User: A histidine, the only one in the toxin ParE1/3/4 from Desulfovibrionaceae, sits on a helix in the site that this 93-residue minibinder faces.

Target sequence: MAKVVLSPEAIEDILSIHQYILERDGFAQAEAILQRLENKVYSLEKLSLRGKFPDELLDFGNSKIREIQEAPWRIFYYPEKDTIFVLAVLDGRRSMADLLLERLME

Starting binder: DEEKDWKKKSVKVFKKQIKKLKKRIEMAMKEIDDDDDDDDDDKPKGKKVFKNLLKRLDRLMDKLNEDADPEENMKKIRELSKILDIFLKRFAQ

Here is the predicted structure of the unmutated complex.
Amino acid sequence: MAKVVLSPEAIEDILSIHQYILERDGFAQAEAILQRLENKVYSLEKLSLRGKFPDELLDFGNSKIREIQEAPWRIFYYPEKDTIFVLAVLDGRRSMADLLLERLME
Amino acid sequence: DEEKDWKKKSVKVFKKQIKKLKKRIEMAMKEIDDDDDDDDDDKPKGKKVFKNLLKRLDRLMDKLNEDADPEENMKKIRELSKILDIFLKRFAQ
């Protein structure tokens, strides 16, 4: 079973999503979203290769970063050995290529 | 190793969020202190509630470590969320 690790940026993404929803829609909605994201992130322990390669990265020769979705959020990750590195949790309505490349190049 | 570097940087993320929330609570305490020192047992919304939230944040800060598992990261996010929820409900919206 693969180990999942969140980047500091992915942690900040999740915190921002949660705090935004909590302040706007209240605790019940914020907790529901956090639970959905957590469940989806941990599904990668078993099924990390089912994620697609993001369309935004096709022209850059990406063979590493994959995505899974918990609408409207996209979860970007890459497997490496026994570990799955979650790079970002982002709103799927935004252009992602520049941000993902920036985080990967770190 | 990349995993170890991420764990170190993740501690900084949580420290930043804790300090941010502490500042919000401290600012709210200043607004209440002058005129809301009323012994209304039905609405204990004064300085004591916010002081307890600050103590919870201090305890969370003390528990931060560089070797946190992803499950521990989610637990920290939930603790911050619970504190923020209590703060928002008691800030007298």
């Amino acid at each position: 079973m693969a180990k999942v690790v969140l980047s500091p940026e992915a942690i900040e993404d999740i915190l921002s999503i949660h705090q935004y929803i909590l302040e706007r829609d209240g605790f019940a909605q914020a907790e529901a979203i956090l639970q959905r994201l957590e469940n989806k992130v941990y599904s990668l322990e078993k099924l990390s290769l089912r994620g697609k390669f993001p369309d935004e990265l096709l022209d850059f020769g990406n063979s590493k970063i994959r995505e899974i979705q918990e609408a409207p959020w996209r979860i970007f990750y890459y497997p490496e050995k026994d570990t799955i590195f979650v790079l970002a949790v982002l709103d799927g309505r935004r252009s992602m290529a520049d941000l993902l490349l920036e985080r990967l190049m770190e | 190793d990349e995993e170890k570097d991420w764990k170190k940087k993740s501690v900084k993320v949580f420290k930043k969020q804790i300090k941010k929330l502490k500042k919000r609570i401290e600012m709210a305490m200043k607004e209440i202190d002058d005129d809301d020192d009323d012994d209304d047992d039905d609405k204990p919304k004064g300085k004591k509630v916010f002081k307890n939230l600050l103590k919870r944040l201090d305890r969370l800060m003390d528990k931060l470590n560089e070797d946190a598992d992803p499950e521990e990261n989610m637990k920290k996010i939930r603790e911050l969320s619970k504190i923020l929820d209590i703060f928002l409900k008691r800030f007298a919206q």

How does the binder sit?

Advisor: Its first helix lies across the target's Val5, Pro8 and Phe85. Its third runs along the target's helices, past Leu15, that histidine (His18) and Glu38. All structures and binding effects here are computed, not measured. Every substitution is in the binder, and each mutant is built on and compared with the best design so far.

User: How does S10G+L88G change predicted affinity?

Advisor: It probably lowers it, so the starting design stays. Binder position 10 only grazes the target's Pro8 and Ile11, before and after. Gly88 loses leucine's contact with target Glu23, and binder Arg24 loses its salt bridge there too. The flexible glycines may also weaken both helices.

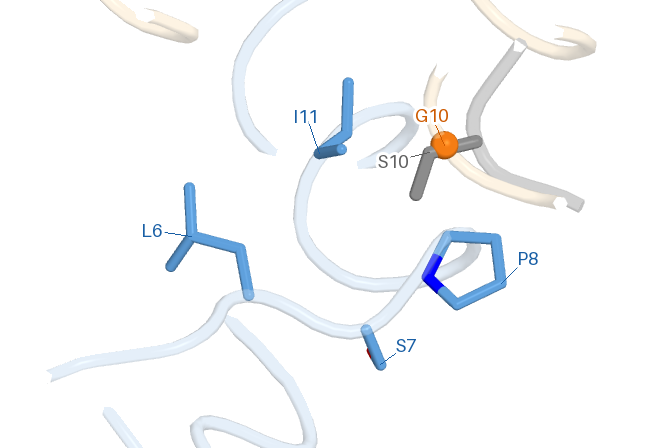
S10G near target Leu6, Ser7, Pro8 and Ile11, with the old side chain gray, the new one orange and target residues blue. The close-ups each come from a single predicted structure, whose polar contacts are dashed; the discussion ignores those that don't recur across predictions.

User: Would the E2T+W6F+E71Q+D85S mutant be predicted to bind less well?

Advisor: No, it is predicted to bind better and becomes the best design so far. Glu2 hydrogen-bonds to target Tyr78 but sits near the like-charged Glu80, whereas Thr2 bonds to that glutamate and touches target Phe85. Phe6 keeps most of tryptophan's contacts. Gln71, previously a barely engaged glutamate, reaches the target's Lys3 and Val4 backbone. Ser85 stays against target Leu22 and Phe27. Shedding negative charge may suit this acidic site, but no substitution can be credited alone.

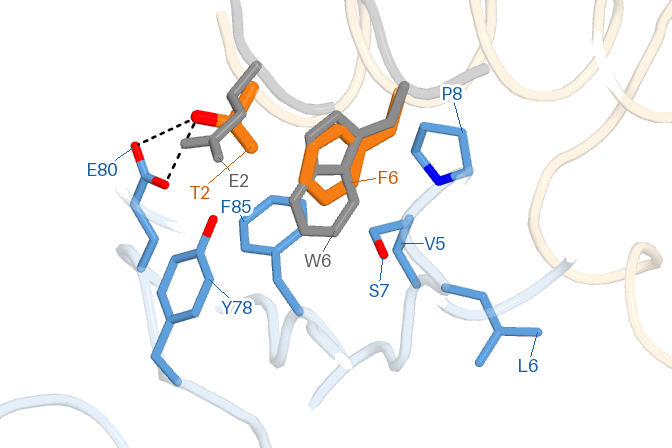
W6F and E2T among target Val5, Pro8, Tyr78, Glu80 and Phe85.

User: Choose one label for S10N+I77F: beneficial, detrimental or neutral.

Advisor: Strongly detrimental, by prediction. Asn10 gains a hydrogen bond to the target's Leu6 backbone. Ile77 nestles among target Ile11, Ile14 and Leu15, while Phe77 leaves Ile11 and reaches His18 and Leu34. Binder Gln71 and Leu80 lose their contacts, suggesting that the larger ring disturbs the third helix's fit.

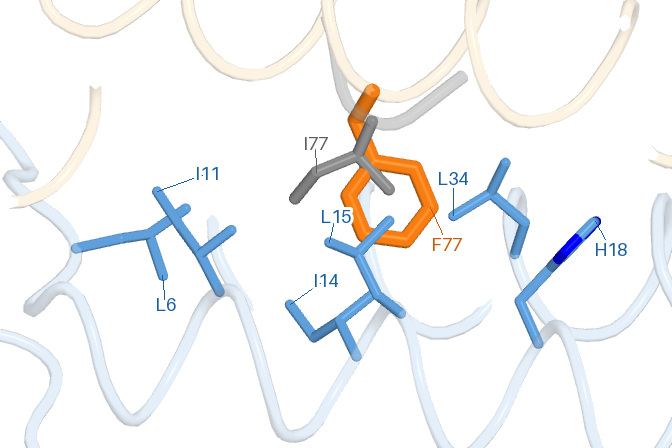
I77F among target Ile11, Ile14, Leu15, His18 and Leu34.

User: Would you expect F6W+K9W+Q71E+S81Y to loosen the binder's hold?

Advisor: Yes, it is expected to loosen greatly, and no reliable binding arrangement emerges. Trp6 and Glu71 are reversions to the starting design, so suspicion falls more on the new rings. These replace Lys9, beside target Pro8, and the small Ser81, which hydrogen-bonds to target His18. Crowding is plausible but unconfirmed.

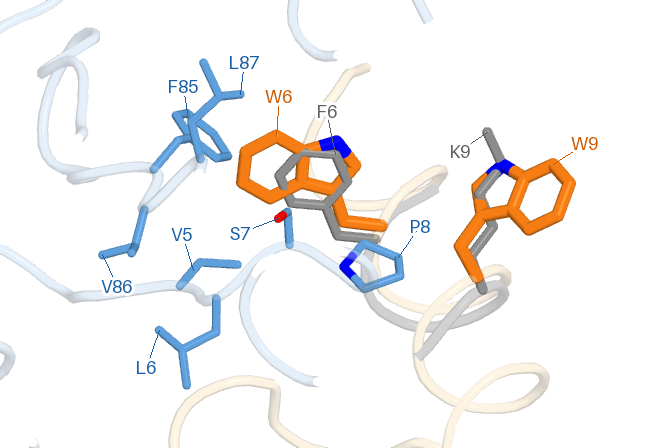
F6W and K9W near target Val5, Pro8 and Phe85.

User: Will the target be bound less tightly after R78E+S81A?

Advisor: Yes, far less tightly, the predictions say. Binder Arg78 forms salt bridges with target Glu31 and Glu38, hydrogen-bonds to Gln35 and rests on Leu34. Glu78 gives all this up and puts a negative charge beside Glu38, a likely source of repulsion. Ala81 still touches target His18 but cannot hydrogen-bond to it.

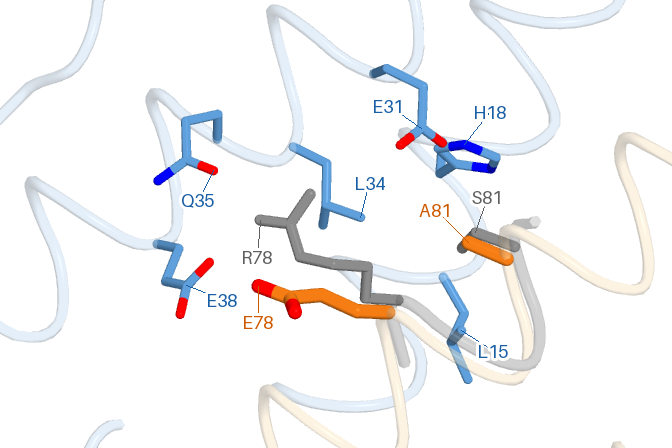
R78E and S81A facing target His18, Glu31, Gln35 and Glu38.

User: How would you describe the predicted impact of E3D+R24A+M74F+L88V?

Advisor: Strongly negative, most likely. The shorter Asp3 loses the salt bridge to target Lys3 and the contact with Val5. Ala24 gives up little, and Val88 still meets target Leu22. Phe74 keeps methionine's contacts with target Ile14, Glu38 and Tyr42 and adds Leu6, Leu37 and Val41, but binder Gln71 swings from the target's first strand toward Tyr42 and Glu45. More contacts need not mean a better fit.

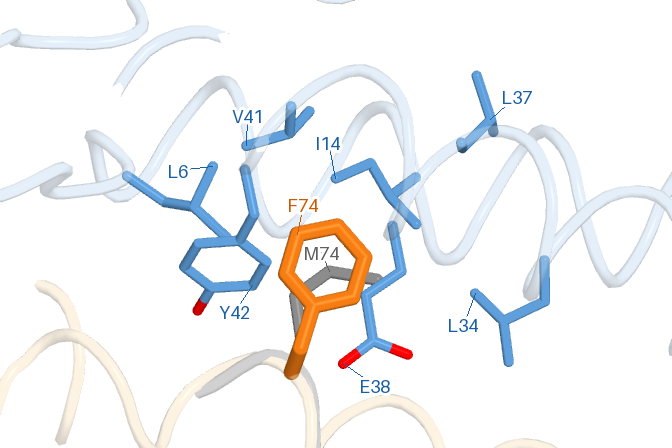
M74F among target Leu6, Ile14, Leu37, Glu38, Val41 and Tyr42.

User: What does E3D+L80D do to predicted affinity?

Advisor: It probably lowers it sharply, leaving no dependable model of the complex. Binder Leu80 normally lies against target Leu15, where a charged aspartate would presumably be costly to bury. Asp3 may contribute too, since both mutants carrying it fare badly.

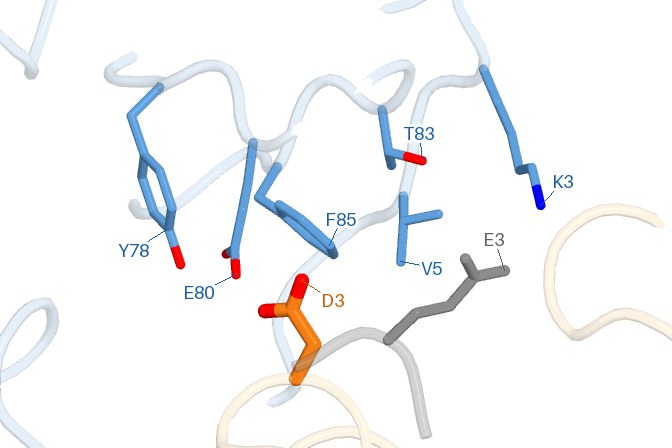
E3D near target Lys3, Val5 and Phe85, with the mutant laid onto the earlier design's pose.

User: Is R78Q+S85L predicted to bind less well than the best design so far?

Advisor: Yes, much less well in the prediction. Gln78 hydrogen-bonds to target Glu31 but, being neutral, forms no salt bridges. Leu85 keeps target Leu22 and loses Phe27. The binder shifts, pulling Gln71 off the target's first strand and Met74 off its Tyr42. The missing positive charge is a plausible cause.

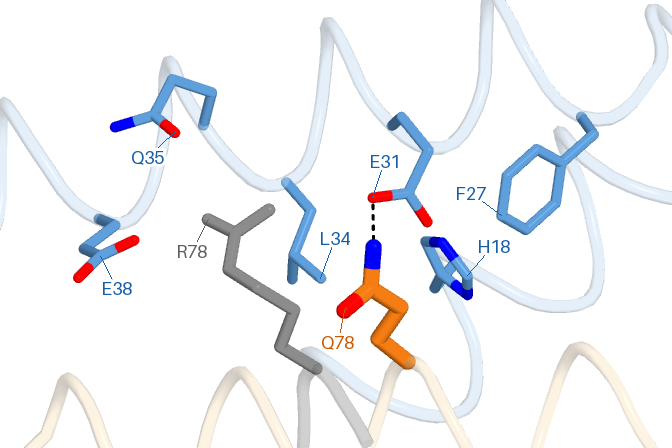
R78Q near target Glu31, Leu34, Gln35 and Glu38.

User: Is F6N+F14L+R78L+L80W beneficial, detrimental or neutral?

Advisor: It is predicted to be severely detrimental, with no trustworthy placement on the target. The binder loses the rings that meet target Pro8 and Ile11, along with the charge facing Glu31 and Glu38, and gains a bulky tryptophan where leucine meets target Leu15. Any of these could be responsible.

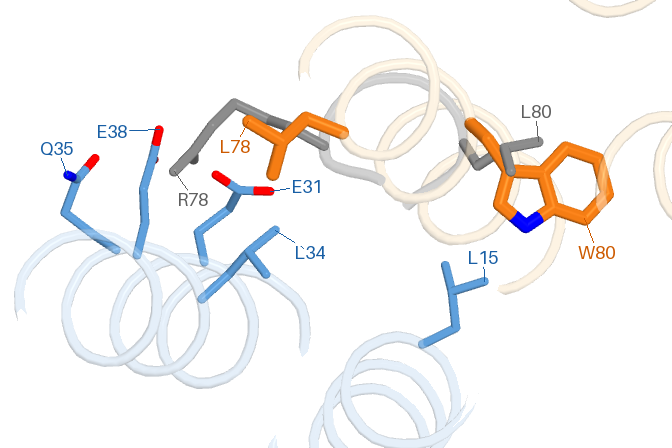
R78L and L80W near target Leu15, Glu31 and Glu38, with the mutant laid onto the earlier design's pose.

User: Should F6L+S10A+M74Y+R78K be expected to loosen the hold?

Advisor: No, the predicted hold is about unchanged, so these are not carried forward. Leu6 keeps target Pro8 and Phe85 but loses Val5 and Ser7, and Ala10 remains marginal. Tyr74 retains methionine's contacts and adds hydrogen bonds to the target backbone at Leu34 and Glu38. Lys78 keeps only the salt bridge to Glu38. Gains may offset losses, with positive charge preserved at 78.

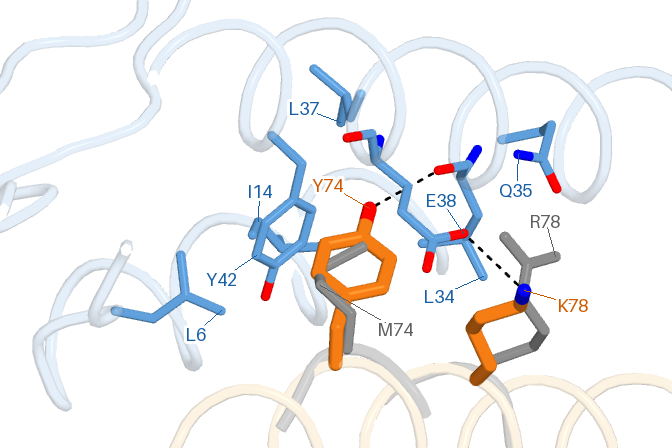
M74Y and R78K near target Ile14, Leu34, Glu38 and Tyr42.

User: Is the target expected to be bound less tightly after F6I+K9R+V13P+L84M?

Advisor: Yes, much less tightly, as modelled. Arg9 adds a salt bridge to target Glu9, and Met84 keeps leucine's contacts with target Gln19 and Leu22. However, Ile6 touches only target Phe85, and binder Thr2 and Glu3 lose their packing on the strands. Pro13 still meets target Pro8, but a proline may distort the first helix.

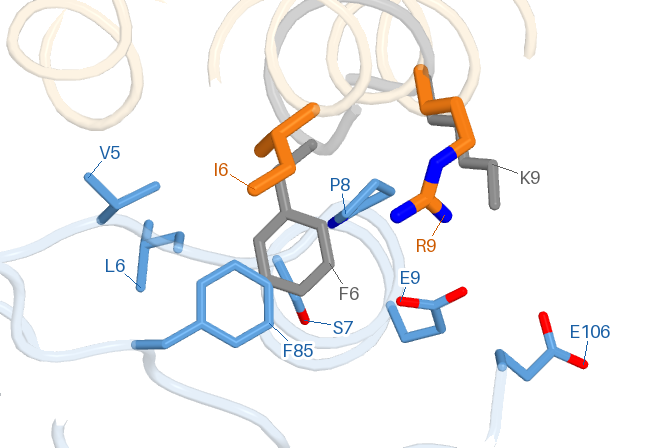
F6I and K9R near target Val5, Pro8, Glu9 and Phe85.

User: What is the likely impact of F14M+Q17I+L80M+S81N on binding?

Advisor: Heavily negative, by prediction, and the binder finds no convincing position. The original residues meet target Ile11 (binder Phe14), Leu15 (Gln17 and Leu80) and His18 (Ser81). Reshaping so much of what covers that helix may spoil the fit, though no contacts are available to show how.

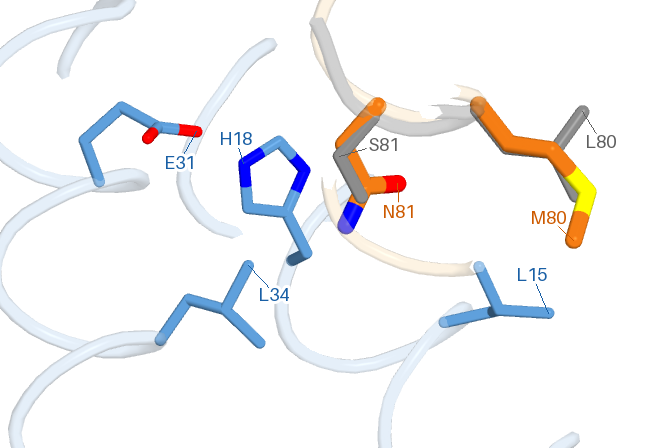
S81N and L80M near target Leu15 and His18.

User: How does E3Y+L84M change predicted affinity?

Advisor: It probably leaves it about unchanged, and the best design so far stands. Tyr3 gives up the salt bridge to target Lys3 but still lies on Val5 and Phe85, while Met84 only brushes target Gln19 and Leu22. The salt bridge therefore looks dispensable, at least when a side chain covers the strands.

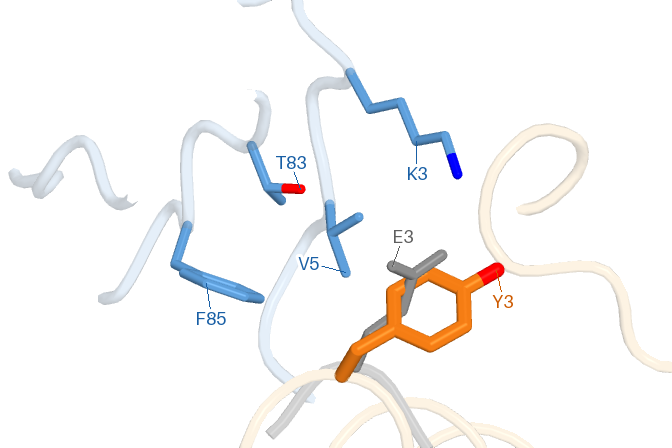
E3Y beside target Lys3, Val5, Thr83 and Phe85.

User: Would M74H+S85K be predicted to bind less well?

Advisor: Yes, far less well, computationally. His74 keeps target Glu38 and Tyr42 but loses Ile14, and Lys85 keeps target Phe27 but loses Leu22. Binder Lys16 and Arg24 regain salt bridges to target Glu12 and Glu23, apparently without compensating. The polar ring or the added charge may sit poorly beside hydrophobic residues.

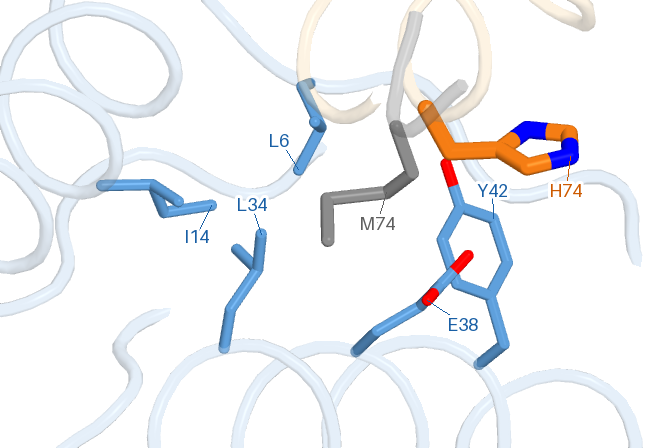
M74H near target Ile14, Glu38 and Tyr42.

User: Which label fits T2N+M74H: beneficial, detrimental or neutral?

Advisor: Strongly detrimental, as computed. Asn2 loses threonine's contacts with target Glu80 and Phe85, and His74 now touches only target Tyr42. With histidine at 74 in both of these mutants, it seems a poor replacement for methionine, although it is never tested alone.

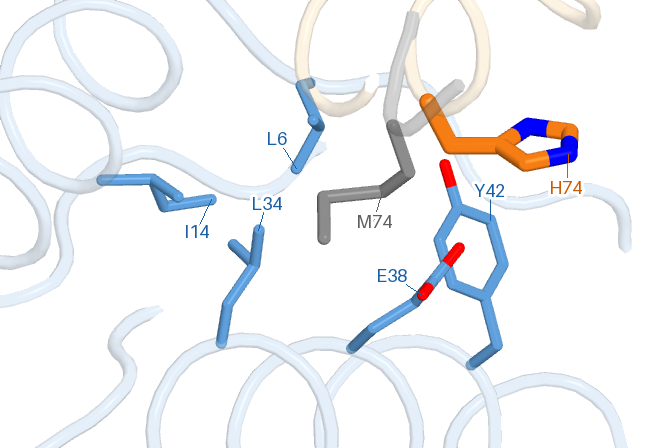
M74H, in the mutant also carrying T2N, near target Ile14, Glu38 and Tyr42.

User: Would you expect K9R+Q17H to loosen the hold?

Advisor: No, it is predicted to tighten it, making this the best design so far. Arg9 keeps lysine's contact with target Pro8 and adds a salt bridge to Glu9. His17 keeps glutamine's contact with target Leu15 and adds a hydrogen bond to Glu12, which binder Lys16 also pairs with again. Engaging these acids probably explains the gain. Arg9's earlier poor showing thus likely reflects the substitutions accompanying it.

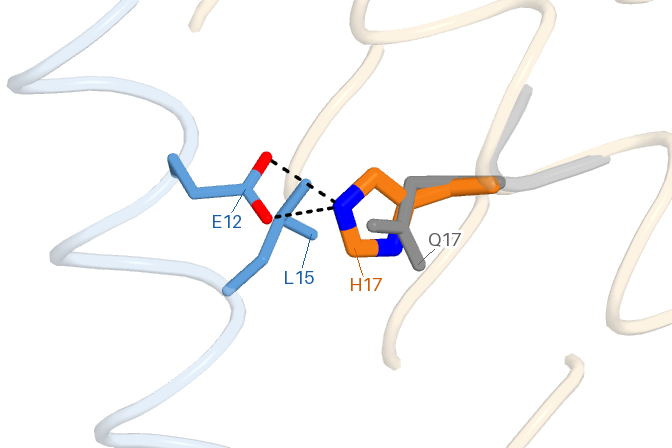
Q17H beside target Glu12 and Leu15.

User: Will the target be bound less tightly after F6Y+N73V+L84T+S85Y?

Advisor: No, about equally tightly in the prediction, so these are not kept. Tyr6 stays on target Pro8 and Phe85, trading Val5 and Leu87 for Leu6. Val73 loses target Ile11, and Thr84 loses Gln19 and Leu22. Tyr85 adds target Gly26 to Leu22 and Phe27. The binder shifts and its Phe14 reaches target Leu15, so new contacts may balance the losses.

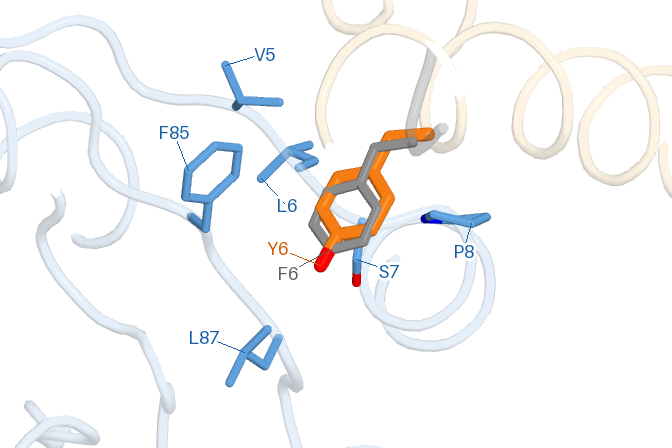
F6Y among target Val5, Leu6, Pro8, Phe85 and Leu87.

User: Which design is best overall, and what does this target want?

Advisor: The best carries E2T+W6F+K9R+Q17H+E71Q+D85S. It is predicted to bind better than the start, with a confidently modelled interface.

Final binder: DTEKDFKKRSVKVFKKHIKKLKKRIEMAMKEIDDDDDDDDDDKPKGKKVFKNLLKRLDRLMDKLNEDADPQENMKKIRELSKILSIFLKRFAQ

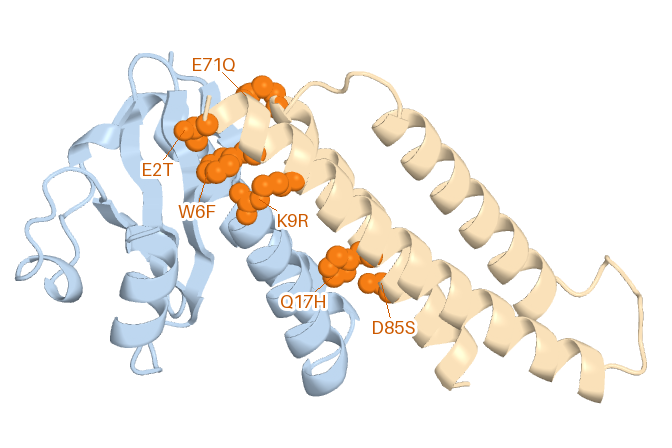
The final complex, with the target pale blue, the binder pale orange and side chains that differ from the start as orange spheres.

The predictions favor a hydrophobic center bordered by partners for the target's glutamates, though every inference comes from combined substitutions. In the first helix, they favor phenylalanine at 6 over target Pro8 and Phe85, with leucine or tyrosine apparently tolerated, and Phe14 against target Ile11. Arg9, Lys16 and His17 engage target Glu9 and Glu12, while neutral Thr2 and Gln71 suit the target's strands.

In the third helix, they favor Ile77 and Leu80 against target Leu15, a small serine at 81 beside His18, and methionine or perhaps tyrosine at 74 near target Tyr42. Position 78 appears to need a positive charge facing target Glu31 and Glu38. Positions 73 and 84 seem more forgiving.

The predictions argue against acidic or neutral residues at 78, histidine at 74, aspartate at 3 or 80, bulky rings at 77, 80 or 81, and glycine or proline within the contacting helices.